Researcher: The binder covers a patch of strand and loop on its target, a DUF4440 domain-containing protein from Bradyrhizobium. The binder itself is a 92-residue minibinder.

Target sequence: MTVEPLPTASAGVVEFFRDWLETFAGYVREVDYASARPLFHPDVLAFGTHNDVIPGLDQWVTTQWDNVWPKTTGFRFVLDQTSVLASSDGSMATVIAPWTSTGYHPDDSAFPRPGRATMIFSRNGDGWLCVHSHMSLNRGVPQASHANRPVKAR

Starting binder: DNLRLILVIPEYEGYRFILLPERENGEVTIQLYMISEEEGTQQIYVDENGEIIEVEGYEPSEEQKKLAEKVAKEMLELLKDTPEYKEIMKNR

The two are predicted to dock like this:
Amino acid sequence: MTVEPLPTASAGVVEFFRDWLETFAGYVREVDYASARPLFHPDVLAFGTHNDVIPGLDQWVTTQWDNVWPKTTGFRFVLDQTSVLASSDGSMATVIAPWTSTGYHPDDSAFPRPGRATMIFSRNGDGWLCVHSHMSLNRGVPQASHANRPVKAR
Amino acid sequence: DNLRLILVIPEYEGYRFILLPERENGEVTIQLYMISEEEGTQQIYVDENGEIIEVEGYEPSEEQKKLAEKVAKEMLELLKDTPEYKEIMKNR
């Protein structure tokens, strides 16, 4: 029995999702929820770094984004370690990406706060919406972070 | 109302310690951060007596737990009569 190669996305699709990741990371760094929201299906299913399954974008914002984005800085995906898989009919894509950020202790001293993401996208017209996001911290990274930046736009 | 107090020991036994008693939305917690370059940060919840309730993330060794409780107890003793700490712990 021969195992088929991974369904790696075409170069064009890979480049699209690299740009998507850069755009999303920018909104995280700016704490700009309003700009980030259209990237996601309103019924997106999410895992955060601390929570069980979170159904829906509004709930994900209040239970996860509010507890992470204003409390950290410097969120970036590690694009040269990012993989993109696509379904044979092109209707679904999976992005697998490590990320980095900066956390803060209560005394404002910084610590590295790296993690990993699995994000699943579905075609929506001529574009893509994220329908699942699974974010996790690397082993040993503390959950709490103590920066206090305002939400730019909700 | 949200209240917090931060006490820092910059260096003890190879660790920086931060004690954070905090009241948020009526809920009181006391967190001890135990920080080293080699091992990173351990976030430890303690009770008013400095005894460990819960650990977030990486589990400390038995030696680290003993040190954390010793330090938490000493830091809490320094705070116990301060008005700021009393306000945080009020009606808990």

How do they meet?

Modeller: Mostly through the binder's strands, which lie against the target's H105, the adjoining loop residues P106 and D107, and a second loop stretch from G140 to H146. All the structures and outcomes here are computed predictions, not measurements. Each variant is built on the best design so far and compared with it.

Researcher: Does predicted binding rise after R16L?

Modeller: No, it falls sharply. R16, on the binder's second strand, forms a salt bridge with the target's D107. Leucine has no charge to offer that carboxylate, which probably explains the loss, though the variant cannot be placed reliably on the target.

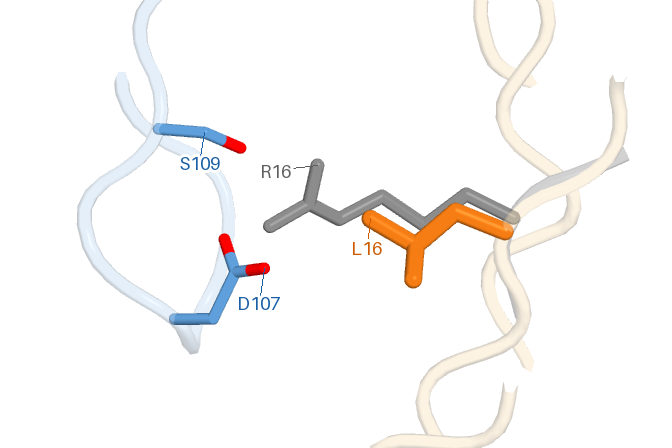
R16L, laid onto the earlier design's pose near target D107 and S109, with the old side chain gray, the new one orange and target residues blue. These views use one predicted model apiece and draw its polar contacts as dashes; some don't hold up in repeat predictions, and the text doesn't count them.

Researcher: Up, down or flat: what does I18F do to modelled binding?

Modeller: Down, a long way. I18, on the same strand, rests against the target's H105, P106 and D107. A rigid ring may fit there less well than compact, branched isoleucine, but the variant's position is too uncertain to tell.

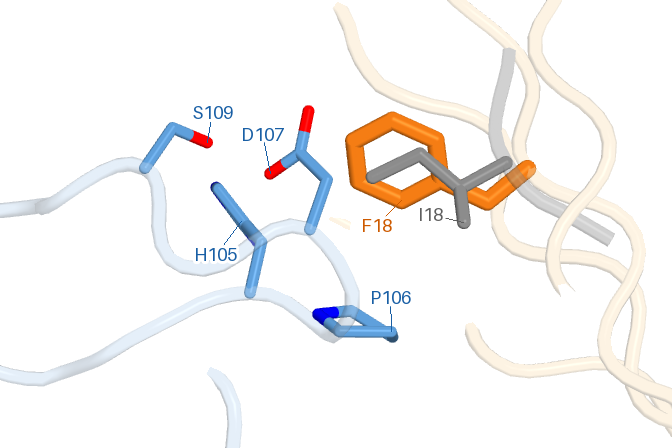
I18F beside target H105, P106, D107 and S109.

Researcher: Is the binder expected to bind better with I18M?

Modeller: No, worse, and again no dependable binding arrangement emerges. Methionine is hydrophobic too, but unbranched and flexible, so the spot against target H105, P106 and D107 seems to need isoleucine's shape as well as its greasiness.

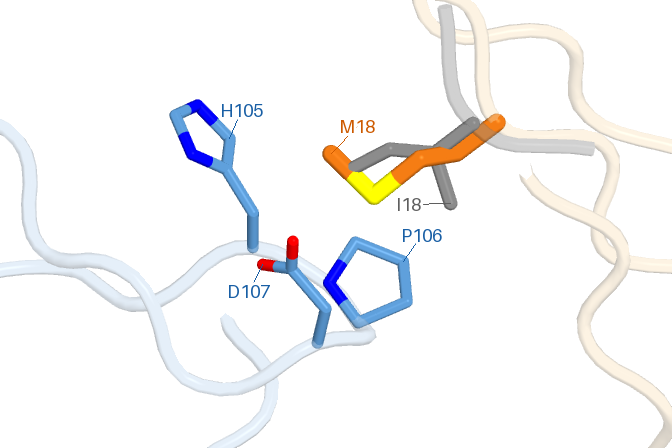
I18M with target H105, P106 and D107.

Researcher: Would you rate E56D positive, negative or null for predicted affinity?

Modeller: Strongly positive, most likely. E56, on the binder's fifth strand, only grazes the target's Q143. Aspartate, one carbon shorter, sits against target P142 and hydrogen-bonds to the backbone of Q143, while the binder's Y33 gains contact with target H105. The shorter side chain appears to hold the carboxylate where the loop's backbone can use it. E56D is carried forward.

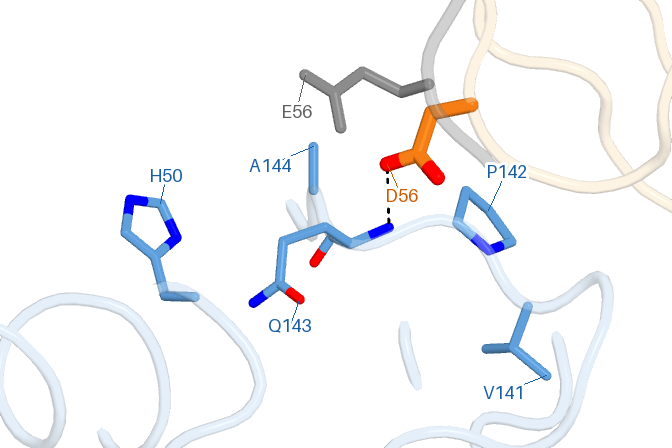
E56D near target H50, P142, Q143 and A144.

Researcher: Does computed binding rise after Y58R?

Modeller: Yes, it rises. This binder loop position touches the target's G140 and shares a backbone-to-backbone hydrogen bond with it, whether it is tyrosine or arginine. The gains are nearby: binder Q43 meets target P142, and binder D56 settles against target Q143 and bonds to the backbone of A144. The benefit may therefore be indirect. The best design so far now has E56D+Y58R.

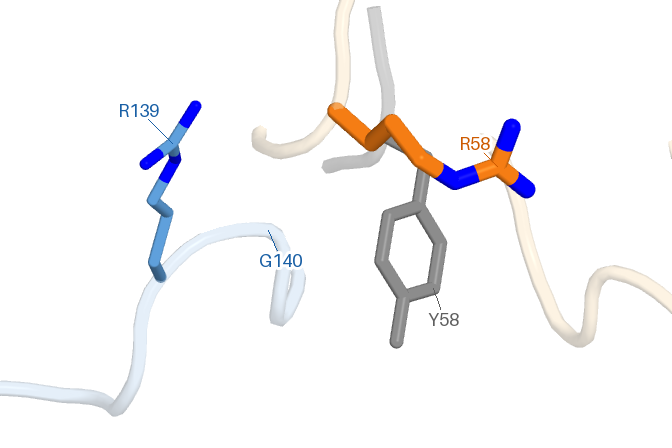
Y58R next to target R139 and G140.

Researcher: Is the prediction for Q31K up, down or flat?

Modeller: Far down. Q31, on the binder's third strand, hydrogen-bonds to the target's H146, whereas lysine only brushes A144 and H146. The binder's R4 and Q43 find new bonds to the target backbone, but its Y33 loses target H105 and its R58 no longer rests against G140. A neutral amide probably suits the histidine better than a long, positive side chain.

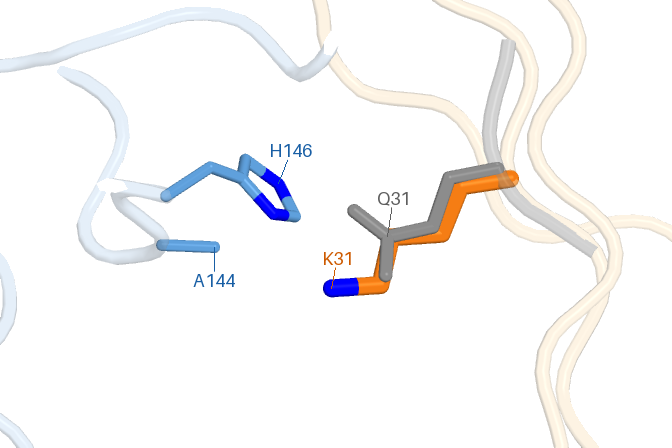
Q31K with target A144 and H146.

Researcher: Does the model have it binding better with D56L?

Modeller: No, much worse. Aspartate lies against target P142 and Q143 and bonds to the backbone of Q143 and A144; leucine makes no lasting contact. Binder R16 also loses a hydrogen bond to target S109, binder Q43 leaves P142, and binder R58 loses its backbone bond to G140. A side chain that cannot accept hydrogen bonds seems unable to anchor this loop.

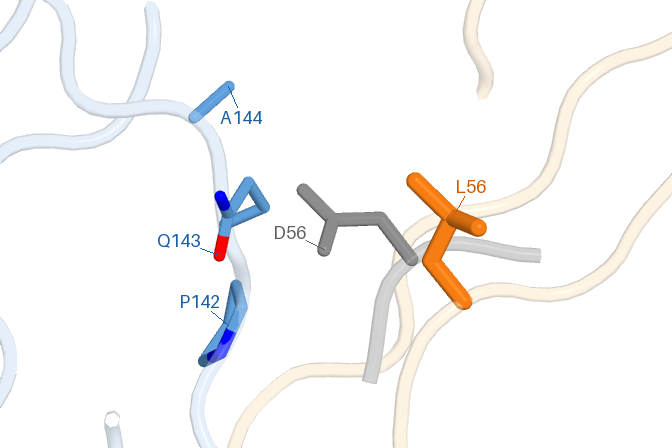
D56L near target P142, Q143 and A144.

Researcher: How does D56Y rate for expected affinity?

Modeller: Very negative, most likely. Tyrosine leans on the target's Q143 but makes neither of aspartate's backbone bonds. Binder Q43 bonds to the backbone of target Q143 and A144 instead, giving up P142, and that apparently does not compensate.

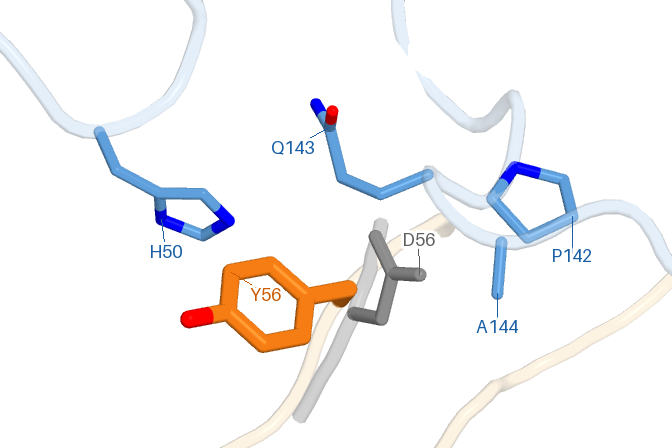
D56Y among target H50, P142, Q143 and A144.

Researcher: Does modelled binding rise after R4Q?

Modeller: No, it stays flat. R4, on the binder's first strand, hydrogen-bonds to the target's H146, and glutamine has no persistent contact. That bond seems dispensable, in contrast to the one binder Q31 makes with the same histidine. Without a gain, R4 stays.

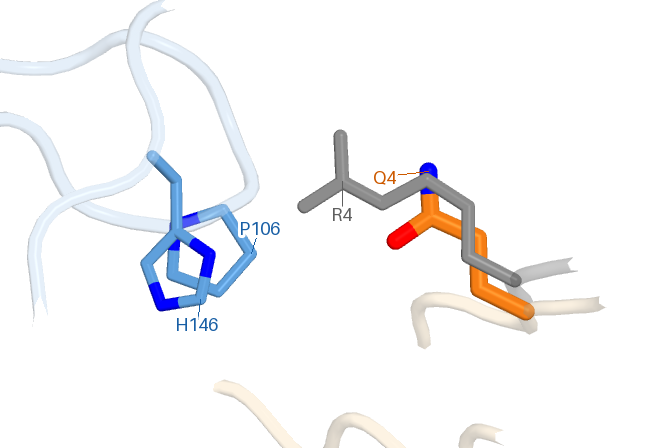
R4Q with target P106 and H146.

Researcher: And E22Q: up, down or flat?

Modeller: Flat, by prediction. Neither residue at this spot on the binder's second strand keeps in touch with the target, so removing the charge probably matters little. Binder R4 gains a bond to the backbone of target P106, and binder T41 touches target F111, with no net benefit. E22 stays.

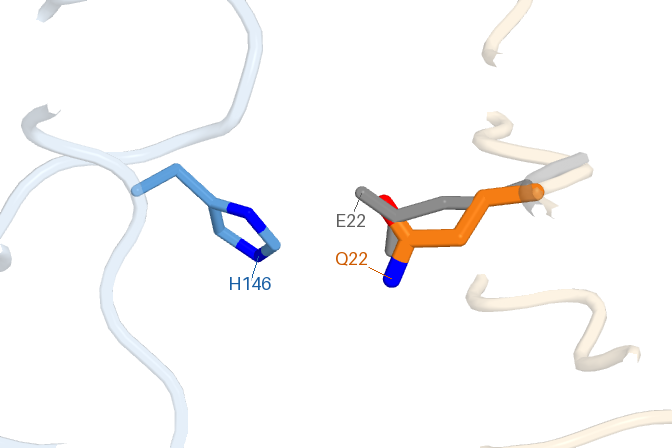
E22Q shown with target H146.

Researcher: Is binding predicted to be better with D56F?

Modeller: No, worse. Phenylalanine touches the target's Q143 but loses P142 and the backbone bonds. Binder Q43 trades its contact with target P142 for a bond to the Q143 backbone, and binder R58 no longer rests against G140. As with tyrosine, a ring looks like a poor substitute for a carboxylate.

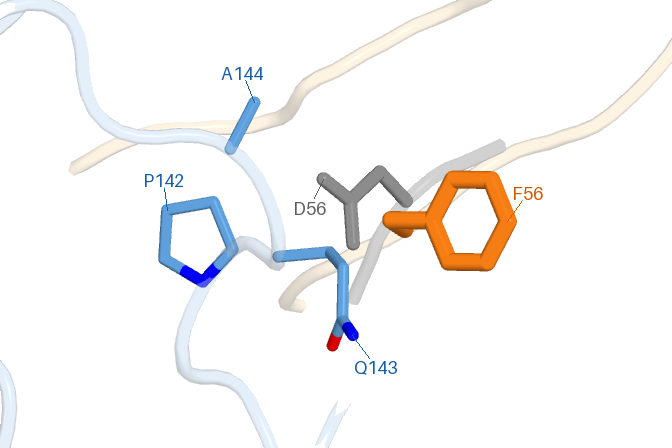
D56F beside target P142, Q143 and A144.

Researcher: Positive, negative or null for computed affinity: D56E?

Modeller: Negative, most likely. This restores the original glutamate, now with R58 present, and once more it only skims the target's Q143. Binder R16 loses its bond to target S109, and binder Q43 loses P142. The charge is unchanged, so length appears to matter.

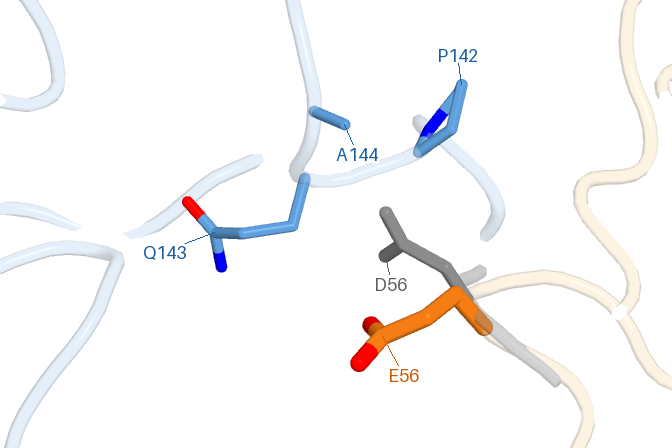
D56E near target P142, Q143 and A144.

Researcher: Is binding expected to rise after T41H?

Modeller: No, it falls steeply. T41, on the binder's fourth strand, touches the target's H105 and P142 and hydrogen-bonds to H105. Histidine touches both and reaches F111 too, but the hydrogen bond is gone. Threonine's small size and well-placed hydroxyl seem worth more than the added surface.

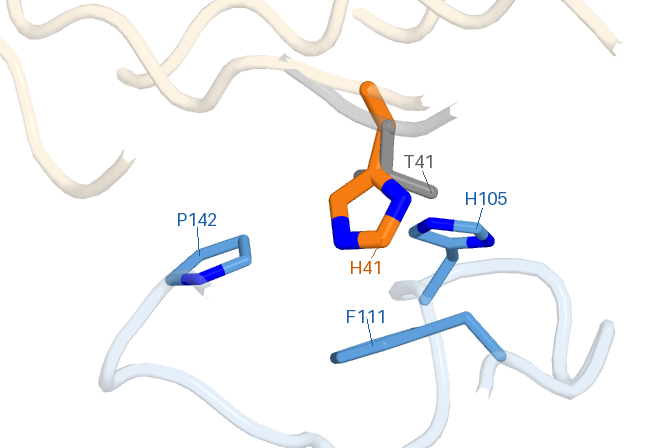
T41H with target H105, F111 and P142.

Researcher: Does Y33F send predicted binding up, down or neither?

Modeller: Down. Y33, on the binder's third strand, lies against the target's H105 and P106 and hydrogen-bonds to H146. Phenylalanine keeps P106 and touches H146, but loses both the bond and the H105 contact. Either loss could contribute.

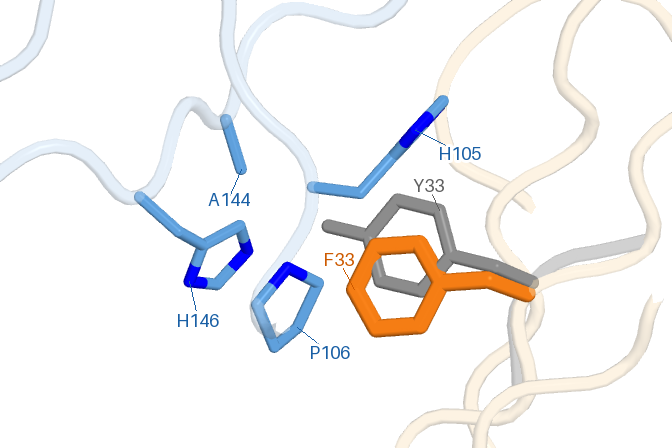
Y33F among target H105, P106, A144 and H146.

Researcher: Does the modelled binder do better with D56N?

Modeller: No, far worse. Asparagine still touches the target's Q143 and bonds to its backbone, but loses P142 and the bond to A144. Binder Q43 takes over that bond and leaves P142, while binder R58 stops resting against G140. The shape is nearly aspartate's, so the site probably needs a charged group with both oxygens able to accept hydrogen bonds.

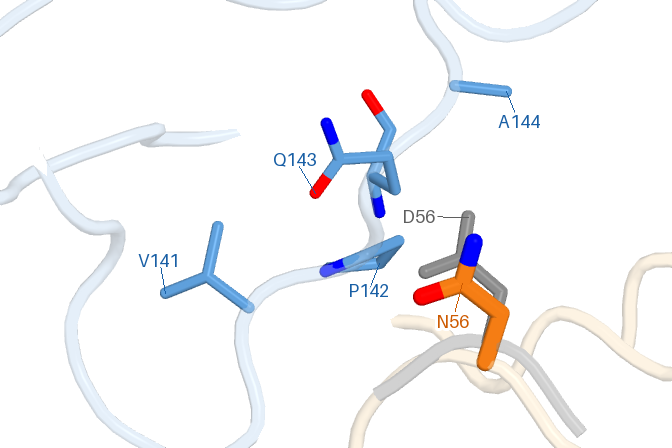
D56N beside target V141, P142, Q143 and A144.

Researcher: How would you rate Y33W for predicted affinity?

Modeller: Positive, most likely. Tryptophan gives up tyrosine's hydrogen bond to the target's H146, but keeps H105 and P106 and spreads over F111, P142, A144 and H146. Binder L20 gains contact with target H146, and binder T41 shifts from P142 to F111. Taken with phenylalanine, this suggests that broad coverage can outweigh the hydroxyl's bond. Y33W joins the best design so far.

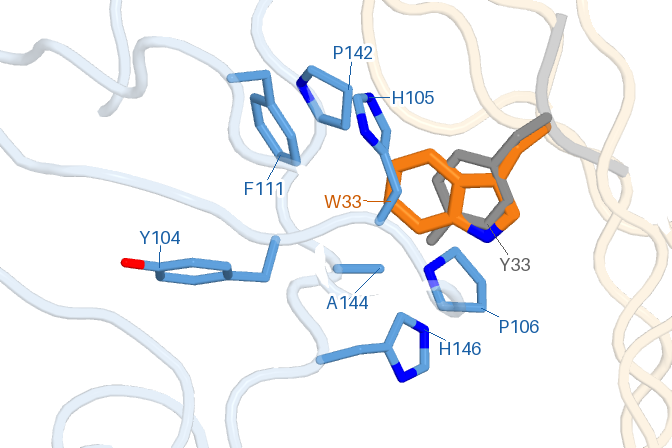
Y33W among target H105, P106, F111, P142, A144 and H146.

Researcher: Does computed binding rise after I18Y?

Modeller: No, it drops a great deal. Like isoleucine, tyrosine lies against the target's P106 and D107, and it even adds a hydrogen bond to D107, although binder W33 loses target P142. The contacts alone don't explain so large a drop. Together with phenylalanine and methionine, it hints that isoleucine's compact shape is what fits.

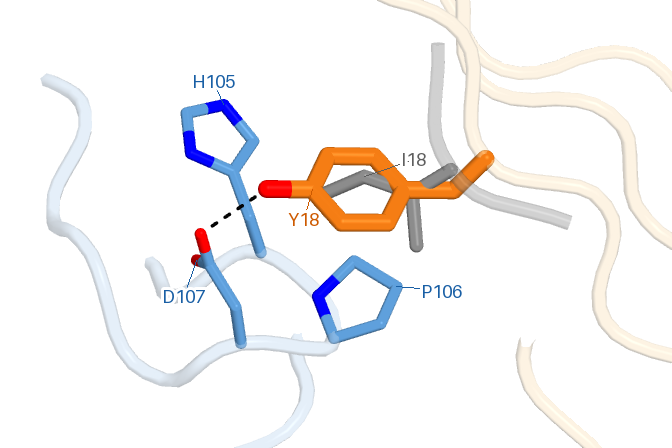
I18Y with target H105, P106 and D107.

Researcher: Which design comes out best overall?

Modeller: The one with Y33W+E56D+Y58R. It is predicted to bind far better than the start, and its interface is modelled with confidence.

Final binder: DNLRLILVIPEYEGYRFILLPERENGEVTIQLWMISEEEGTQQIYVDENGEIIEVDGREPSEEQKKLAEKVAKEMLELLKDTPEYKEIMKNR

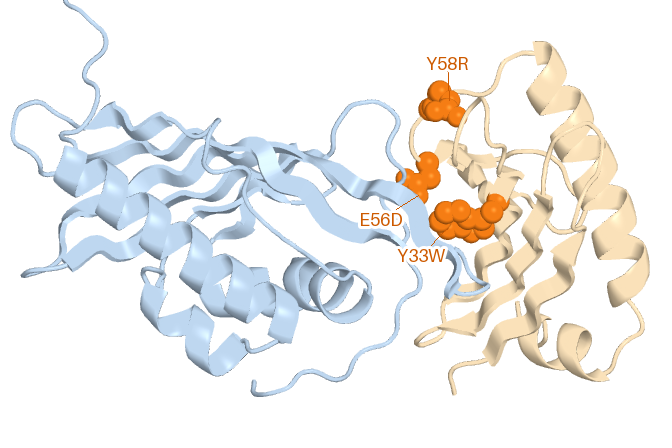
The whole final complex, with the target pale blue, the binder pale orange and the side chains that differ from the start as orange spheres.

Researcher: So what does this target want from a binder?

Modeller: The predictions favor a large aromatic at binder position 33, with tryptophan bridging the target's H105, P106 and F111 and its P142 to H146 loop. At binder 56 they favor aspartate, short and charged, facing the backbone of target Q143 and A144. Arginine is preferred to tyrosine at binder 58, where the backbone pairs with target G140.

Around that core, they favor keeping the binder's R16 for the salt bridge to target D107, its I18 for a compact fit against P106 and D107, its Q31 for the hydrogen bond to H146, and its T41 for the one to H105. The binder's I6, L20 and I35 add hydrophobic contact, and its E24 pairs with target K71, though these are untested. Binder positions 4 and 22 tolerate glutamine.

The predictions disfavor losing the charge at binder 16, rings or methionine at 18, lysine at 31, phenylalanine at 33, histidine at 41, and longer or uncharged side chains at 56.